# Swap by swap along a minibinder for a NADAR antitoxin

The target is a DarT1-associated NADAR antitoxin family protein from Alphaproteobacteria.

Target sequence: MSEDILGQQLSAFNLTFHTKNRRREIAVECAFQASKAFENGGPYLDLLDANPVDAKRDERLQRSGILTGFEFFGQRWALEPQTAFYDWIYINALHLRPKLAQEAMAYDVFTDIAFNPAKSINCQASAVALYVSLRRRDVIEEALGSRENYLEMVHGAKIASASQREEPQGSLF

Starting minibinder: RKEREEYDGTLYVTLADGTVFRERAKDTLDLDLRELQEELFENYIFFMRRLKGKKITKKVLREIFKEFLKEFRKFLKRYRRRR

In silico complex, binder last:
Amino acid sequence: MSEDILGQQLSAFNLTFHTKNRRREIAVECAFQASKAFENGGPYLDLLDANPVDAKRDERLQRSGILTGFEFFGQRWALEPQTAFYDWIYINALHLRPKLAQEAMAYDVFTDIAFNPAKSINCQASAVALYVSLRRRDVIEEALGSRENYLEMVHGAKIASASQREEPQGSLF
Amino acid sequence: RKEREEYDGTLYVTLADGTVFRERAKDTLDLDLRELQEELFENYIFFMRRLKGKKITKKVLREIFKEFLKEFRKFLKRYRRRR
């Protein structure tokens, strides 16, 4: 597979997953945008079914005030650590695609460009690099075993033990 | 987009061991990223590379950044022709 084609398949606009309760695949980009919660609106769950470009550009994302966090299948995610939620969706989706994941494992360097880094630093290359790192260290299954493990291992954070838990994140993938 | 219409691109080189190098895109590559920012949001393209045993040095990083922007310019050329 050429590097251009692999890079396209690894794009959050093209990488998809599905849950047990949905027949349609969900693009990582749609899941990310559809999970955003704002002061004055959202999450906008209809974006799960949108075209990824339209989901990203939905004007409600711009006019609903300040982003306050994420809500993903009954679980709340804080804004901090800043990339934690995006990376979680991405690496879970990639892990469910073993052929694609194995092709990414052949690479050592992942390069991207971010515009307006003060507003957002979520990028696909960083998420792929994280996935490859976890695989090479042989800790991917531990990291994906729970949100608590993931946050501690990747972002150095812990969730309070009595905090919310609606459903296991791994069971949704 | 008056507040962000200047230069604001940052290049990231992320290694599989989690090491991250950053550089301002304009400082590195004399590139006007302002007019291209909207197009990049729609079609993220990133570049992957094998090191084949080479160690990361300042020279190798420069080569990686230059190679990325070469491929990025090719992408933008193809994208603009499709508009």
């Amino acid at each position: 597979m050429s590097e251009d084609i692999l890079g396209q398949q690894l794009s959050a606009f093209n990488l998809t997953f599905h849950t047990k309760n949905r027949r349609r695949e969900i693009a990582v980009e749609c899941a990310f945008q559809a999970s955003k919660a704002f002061e004055n609106g959202g999450p906008y769950l209809d974006l799960l079914d949108a075209n990824p470009v339209d989901a990203k550009r939905d004007e409600r994302l711009q006019r609903s005030g300040i982003l306050t966090g994420f809500e993903f299948f009954g679980q709340r995610w804080a804004l901090e650590p800043q990339t934690a939620f995006y990376d979680w969706i991405y690496i879970n989706a990639l892990h469910l695609r073993p052929k694609l994941a194995q092709e990414a494992m052949a690479y050592d360097v992942f390069t991207d460009i971010a515009f307006n880094p003060a507003k957002s630093i979520n990028c696909q290359a960083s998420a792929v690099a994280l996935y490859v790192s976890l695989r090479r260290r042989d800790v991917i299954e531990e990291a994906l075993g729970s949100r608590e493990n993931y946050l501690e291992m990747v972002h150095g954070a812990k969730i309070a033990s009595a905090s919310q838990r609606e459903e296991p994140q791994g069971s949704l993938f | 987009r008056k507040e962000r219409e200047e230069y604001d691109g940052t290049l990231y080189v992320t290694l599989a061991d989690g090491t991250v190098f950053r550089e301002r895109a304009k400082d590195t590559l004399d590139l006007d990223l302002r007019e291209l920012q909207e197009e990049l949001f729609e079609n993220y393209i990133f570049f992957m590379r094998r090191l084949k045993g080479k160690k990361i040095t300042k020279k190798v990083l420069r080569e990686i950044f230059k190679e990325f922007l070469k491929e990025f310019r090719k992408f933008l050329k193809r994208y603009r022709r499709r508009r």

All the structures and binding outcomes described here were computed, and none was measured.

## 1. Y12A and D17Q

With Y12A and D17Q, the variant ranked far worse, and the starting design stayed. Binder Tyr12, in the first strand, had made a backbone hydrogen bond with the target's Asp112 and rested against Ala114, while loop residue Asp17 had no lasting contact. Losing the ring may have weakened this edge of the interface, but the variant could not be placed reliably, so the cause remained unclear.

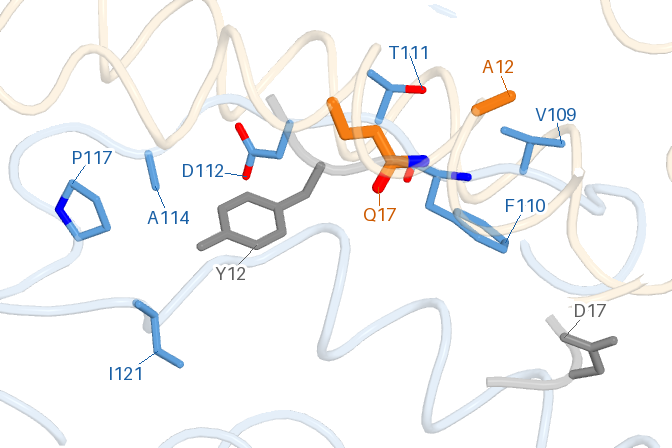
Y12A and D17Q laid onto the earlier pose near target Asp112 and Ala114, with old side chains gray, new ones orange and target residues blue. These views use one predicted model apiece and draw its polar contacts as dashes; some don't hold up in repeat predictions, and the text doesn't count them.

## 2. Y12R and A16L

The predicted effect of Y12R with A16L was positive, and both were carried forward. Arg12 kept the backbone bond to the target's Asp112, added a salt bridge to it and reached Cys123. In the loop after the strand, Leu16 gave up alanine's backbone bonds to target Asp108 and Ser133 but extended its reach to Ala129 and Arg136, while still touching Val132. Either the charge pairing or the fuller nonpolar contact could have helped.

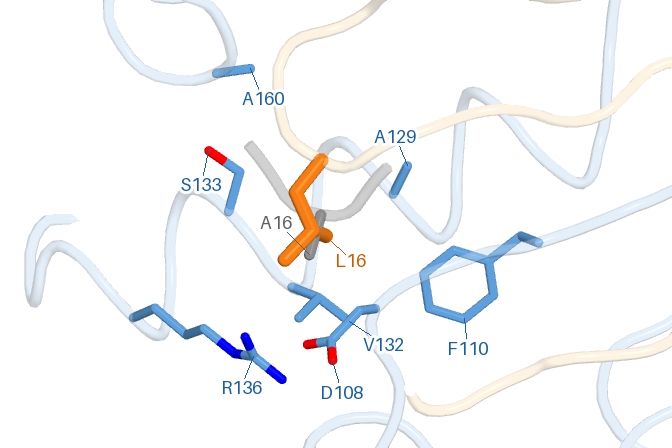
A16L beside target Asp108, Ala129, Val132 and Arg136.

## 3. D8R and F41D

Combining the loop swaps D8R and F41D ranked better, giving a new best design so far. Binder Phe41 had leaned on the target's Lys56. Asp41 formed a salt bridge with that lysine, touched Phe13 and made a backbone hydrogen bond to Ser11. Arg8 only grazed target Phe115, so the acid facing a positive charge seemed the likelier contributor.

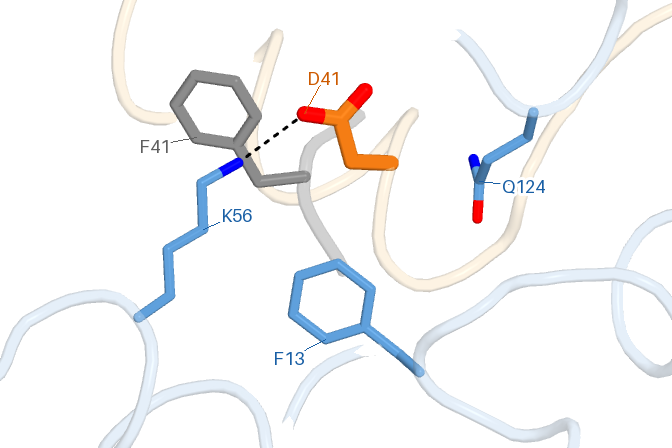
F41D near target Phe13 and Lys56, with the old binder laid onto the new pose.

## 4. F46N and R50I

F46N and R50I together ranked worse and were dropped. Binder loop residue Phe46 had lain against the target's Gly7, Phe110 and Asp112, whereas the small, polar Asn46 hardly engaged its neighbors. Ile50, just past the third strand, stayed on target Tyr107 but lost arginine's contact and hydrogen bond with Ala106. Leaving a largely nonpolar site underfilled at position 46 was a plausible cost.

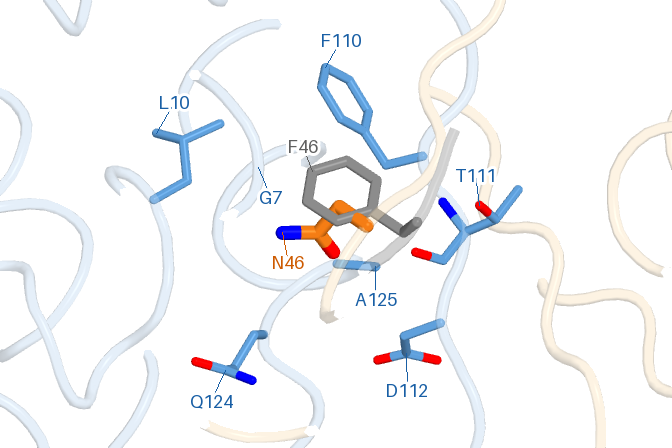
F46N among target Gly7, Leu10, Phe110, Asp112 and Ala125.

## 5. R12K and Y44L

For R12K with Y44L the predicted effect was negative, and neither was kept. Lys12 preserved the charge and the backbone bond to the target's Asp112, but not the salt bridge or the links to Ser120 and Cys123. In the binder's central loop, Tyr44 had touched target Gly7, Leu10, Ser11 and Gln124 and hydrogen-bonded to the Ala125 backbone. Leu44 held none of these, so both swaps had thinned the interface.

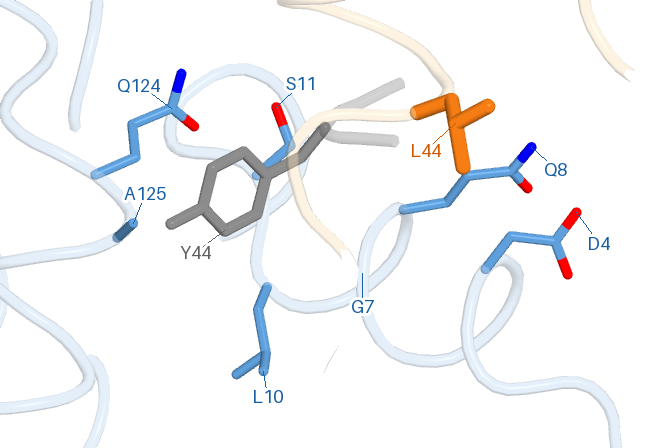
Y44L near target Gly7, Leu10, Ser11, Gln124 and Ala125.

## 6. F46M and R49F

The variant carrying F46M and R49F ranked better and became the best design so far. Met46 settled against the target's Leu10, Ala125 and Val128, a nonpolar patch that a flexible chain may fit more easily than a rigid ring. In the third strand, Phe49 kept the backbone bonds to target Asp108 and Val109 and added contact with Met1 and Thr111. Both brought hydrophobic contact, and their shares could not be separated.

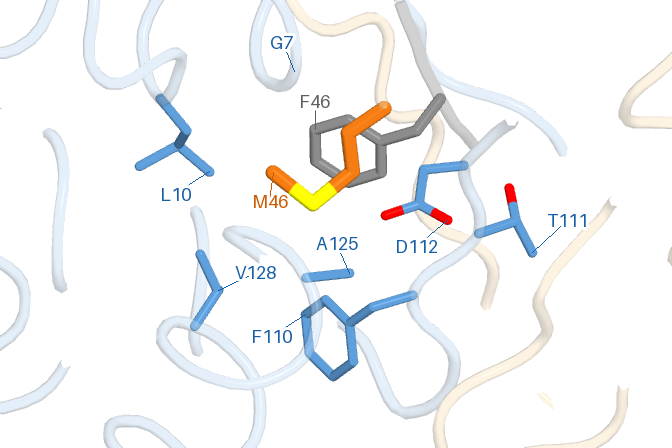
F46M beside target Leu10, Ala125 and Val128.

## 7. T14V and K55L

T14V and K55L left the ranking about the same and were not adopted. Valine, a nonpolar match for threonine's shape, preserved the first strand's backbone bond to the target's Phe110 and its contact with Ser126, adding Ala125 and Ala129. Binder loop position 55 stayed clear of the target with either side chain. The extra contact brought no evident gain in this pairing.

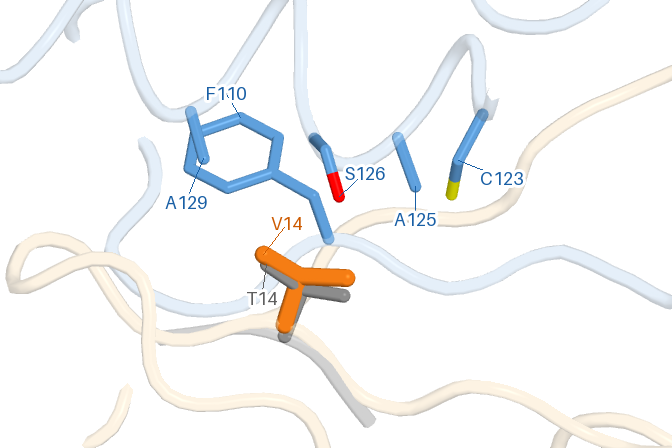
T14V near target Phe110, Ala125, Ser126 and Ala129.

## 8. E39F and Y44E

Swapping in E39F and Y44E ranked worse, so the best design so far stood. Position 39, in the binder's second helix, made no sustained target contact before or after. Tyr44 by now only brushed the target's Ser11 and Gln124, and Glu44 actually engaged Gln124 more closely, including a backbone hydrogen bond. Binder Asn43, Phe47 and Phe49 lost contacts while Glu42 gained some, leaving no clear explanation.

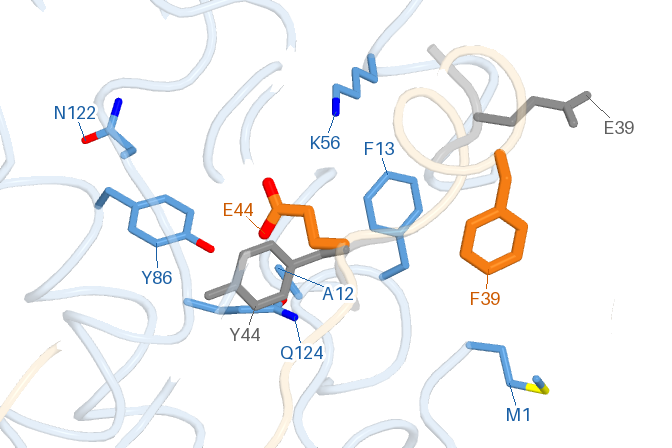
Y44E and E39F, with target Phe13, Lys56 and Gln124 among the residues drawn.

## 9. R12D and E67G

The predicted effect of R12D with E67G was neutral, and the pair was set aside. Asp12 retained the backbone bond to the target's Asp112 but replaced the salt bridge with neighboring like charges. Gly67, in the binder's third helix, lost only a glancing contact with target Met1. Tolerance of this charge reversal suggested that the salt bridge was dispensable, unless the other swap had compensated.

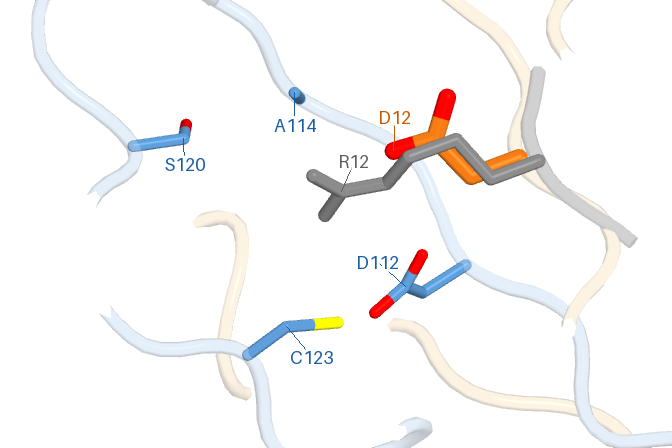
R12D beside target Asp112, Ala114, Ser120 and Cys123.

## 10. L11I, Q37E and M48R

The combination of L11I, Q37E and M48R ranked far worse and was discarded. Ile11, in the first strand, still met the target's Ile113, while Glu37, in the second helix, loosened its contact with Phe115. In the third strand, Met48 had nestled among target Leu6, Leu10, Tyr107 and Phe110, and Arg48 no longer reached Leu10. Burying a charge is costly, which made arginine in this hydrophobic pocket the leading suspect.

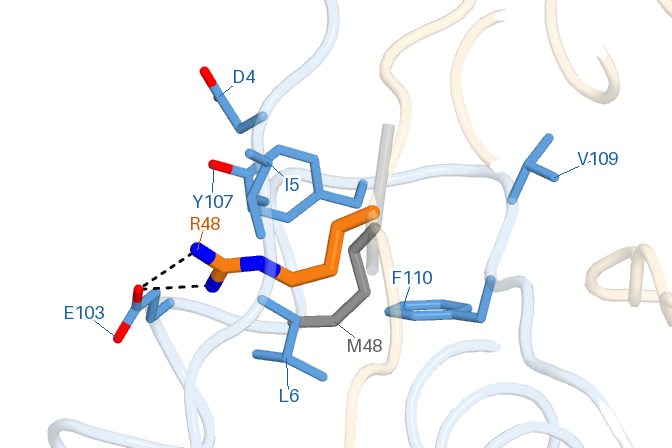
M48R near target Leu6, Tyr107 and Phe110.

## 11. R8Q, L16Q and E42R

R8Q, L16Q and E42R had a negative predicted effect and went no further. Binder position 8 still skimmed the target's Phe115, and loop residue 42 exchanged a faint contact with Lys56 for one with Val53. Gln16 gained a hydrogen bond to target Arg136 but lost leucine's contacts with Asp108, Phe110, Ala129 and Val132. The polar bond probably did not repay the lost hydrophobic fit.

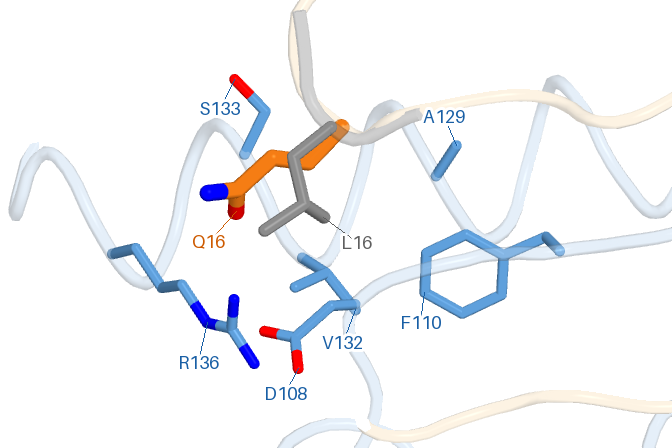
L16Q among target Phe110, Ala129, Val132, Ser133 and Arg136.

## 12. D41E, L51M and F68Y

With D41E, L51M and F68Y, the design ranked worse, and all were rejected. Binder residue 41 touched the target only lightly as either acid, and loop residue Met51 reproduced leucine's contacts with target Asp108 and Val109. Tyr68, in the third helix, even added a hydrogen bond to the target's Ile113 backbone. Binder Asn43 and Arg50 lost hydrogen bonds, but the contacts at the swapped positions did not explain the decline.

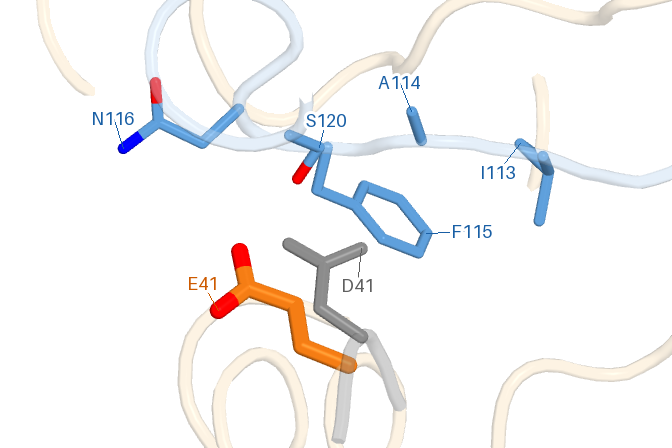
D41E near target Phe115, Asn116 and Ser120.

## 13. L15F, L16K and E39K

The predicted effect was negative for L15F, L16K and E39K, leaving the best design so far unchanged. Phe15, in the first strand, met the target's Val109 as leucine had, and Lys39 remained out of contact. Lys16 gained a salt bridge and backbone bond with target Asp108, but sat near the positive Arg136 and left Phe110, Ala129 and Val132. As with glutamine, polar gains apparently failed to replace nonpolar contact.

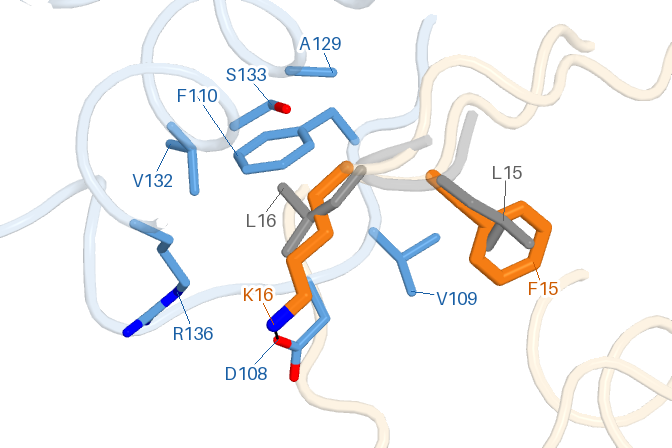
L16K and L15F near target Asp108, Val109, Val132 and Arg136.

## 14. L16W and F49P

Pairing L16W with F49P ranked worse, and both were dropped. Trp16 touched the target's Asp108, Ser133 and Arg136 but missed Phe110, Ala129 and Val132, perhaps being too bulky to sit like leucine. Pro49 lost the backbone bonds to target Asp108 and Val109, consistent with proline's missing amide hydrogen and poor fit in a paired strand. Neighboring binder residues Met46, Phe47 and Met48 also shed contacts.

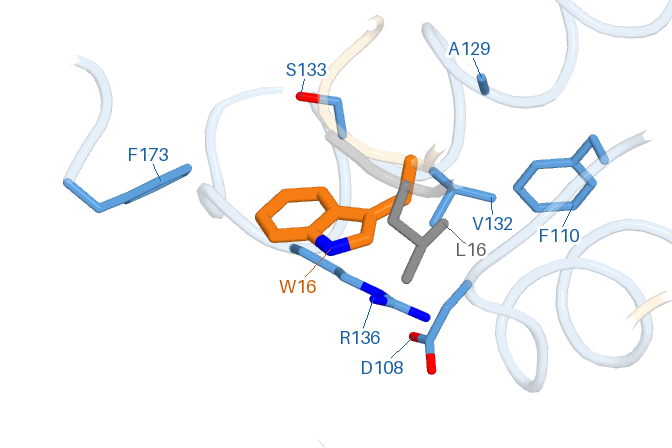
L16W among target Asp108, Val132, Ser133 and Arg136.

## 15. R12T and F47E

A variant with R12T and F47E ranked worse and was not retained. Thr12 kept only the backbone bond to the target's Asp112. In the third strand, Glu47 preserved the bonds to target Thr111 but put a negative charge beside Asp4, where the phenylalanine had rested. Because aspartate had been tolerated at position 12, repulsion at position 47 seemed the likelier cause.

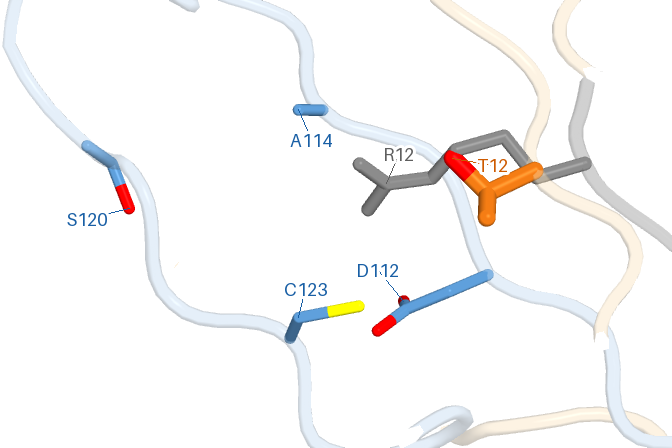
R12T beside target Asp112, Ala114, Ser120 and Cys123.

## 16. T14V, L15F and R50P

Together, T14V, L15F and R50P ranked better and were carried forward. Val14 again added the target's Ala125 and Ala129 to its contacts, and Phe15 stayed on Val109. Pro50 kept target Tyr107 but lost the hydrogen bond to Ala106. Sitting in a loop beyond the paired strand, this proline may have usefully stiffened the backbone. T14V had appeared in a neutral variant and L15F in a worse one, so no single swap could be credited.

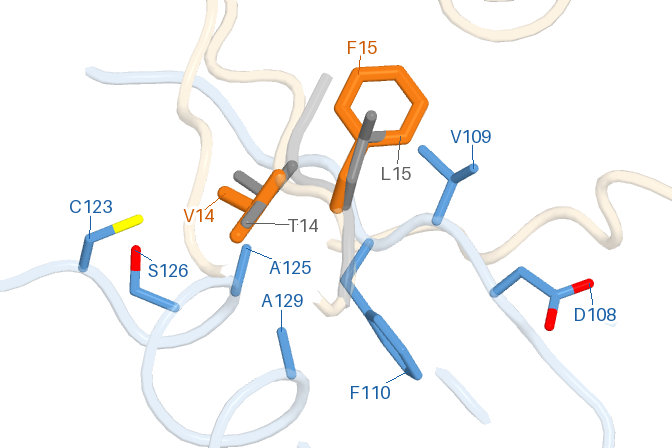
T14V and L15F near target Val109, Phe110, Ala125 and Ala129.

## 17. I45H and M48R

I45H with M48R ranked far worse, and the best design so far held. Binder loop residue Ile45 had lain against the target's Ile113 and Phe115, whereas His45 met Asp4 instead. Arg48 hydrogen-bonded to the target's Glu3 backbone but lost Gly7 and Leu10. This second large drop with arginine strengthened the inference that the pocket needed a nonpolar occupant, although histidine could have contributed.

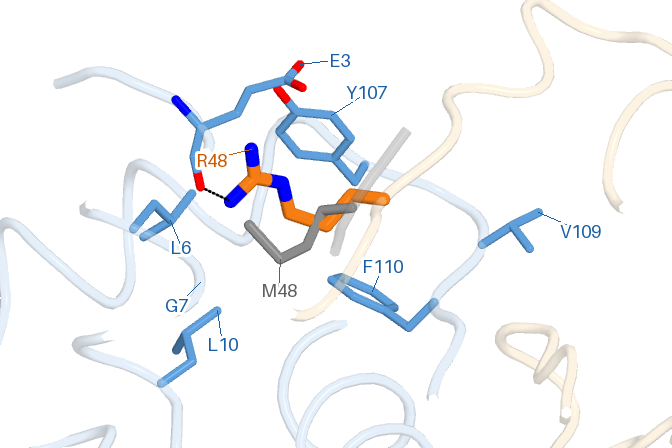
M48R among target Glu3, Leu6, Leu10, Tyr107 and Phe110.

## 18. E3P and E42S

E3P and E42S gave a negative predicted effect and were not kept. Position 3, in the binder's first helix, had no stable target contact, though proline could have disturbed the helix. Glu42 had by now come to lie against the target's Ala114 and Phe115, hydrogen-bonding to the Phe115 backbone and Ser120. The shorter Ser42 lost these links, and binder Gly9 lost its backbone bond to Phe115, suggesting that this end of the interface had loosened.

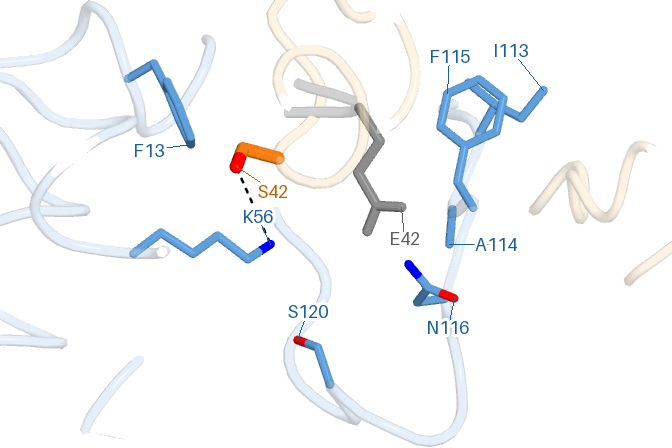
E42S near target Ala114, Phe115 and Ser120.

## The resulting design and what the target wants

The overall best was variant 16, carrying D8R, Y12R, T14V, L15F, A16L, F41D, F46M, R49F and R50P. It ranked far better than the start, with a confidently predicted interface.

Final sequence: RKEREEYRGTLRVVFLDGTVFRERAKDTLDLDLRELQEELDENYIMFMFPLKGKKITKKVLREIFKEFLKEFRKFLKRYRRRR

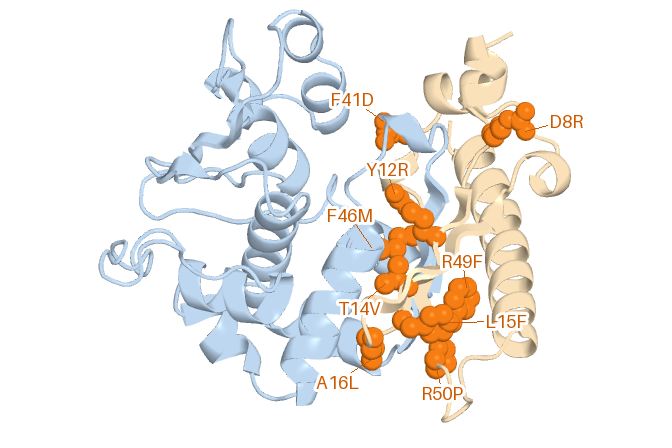
The whole final complex, with the target pale blue, the binder pale orange and side chains that differ from the start as orange spheres.

The predictions favored a binder that paired its backbone with the target's stretch from Asp108 to Phe115, using binder positions 9, 10, 12 and 14 along with 47 and 49. Around that pairing they favored nonpolar side chains: methionine at 48 in the target's Leu6, Leu10, Tyr107 and Phe110 pocket, methionine at 46 against Leu10, Ala125 and Val128, and leucine at 16 against Ala129 and Val132. Binder Val14, Phe15, Ile45, Phe47 and Phe49 extended this hydrophobic contact.

In the modelled interface, binder Asp41 suited the target's Lys56 and Arg57, and Glu42 reached Ser120. Arginine at binder position 12 paired with target Asp112, though that salt bridge did not appear essential.

The predictions argued most strongly against arginine at binder position 48. They also disfavored polar or oversized residues at 16, asparagine at 46, an acid at 47 and proline at 49, although proline was accepted in the loop at 50. Since swaps always came in groups, each of these preferences remained an inference.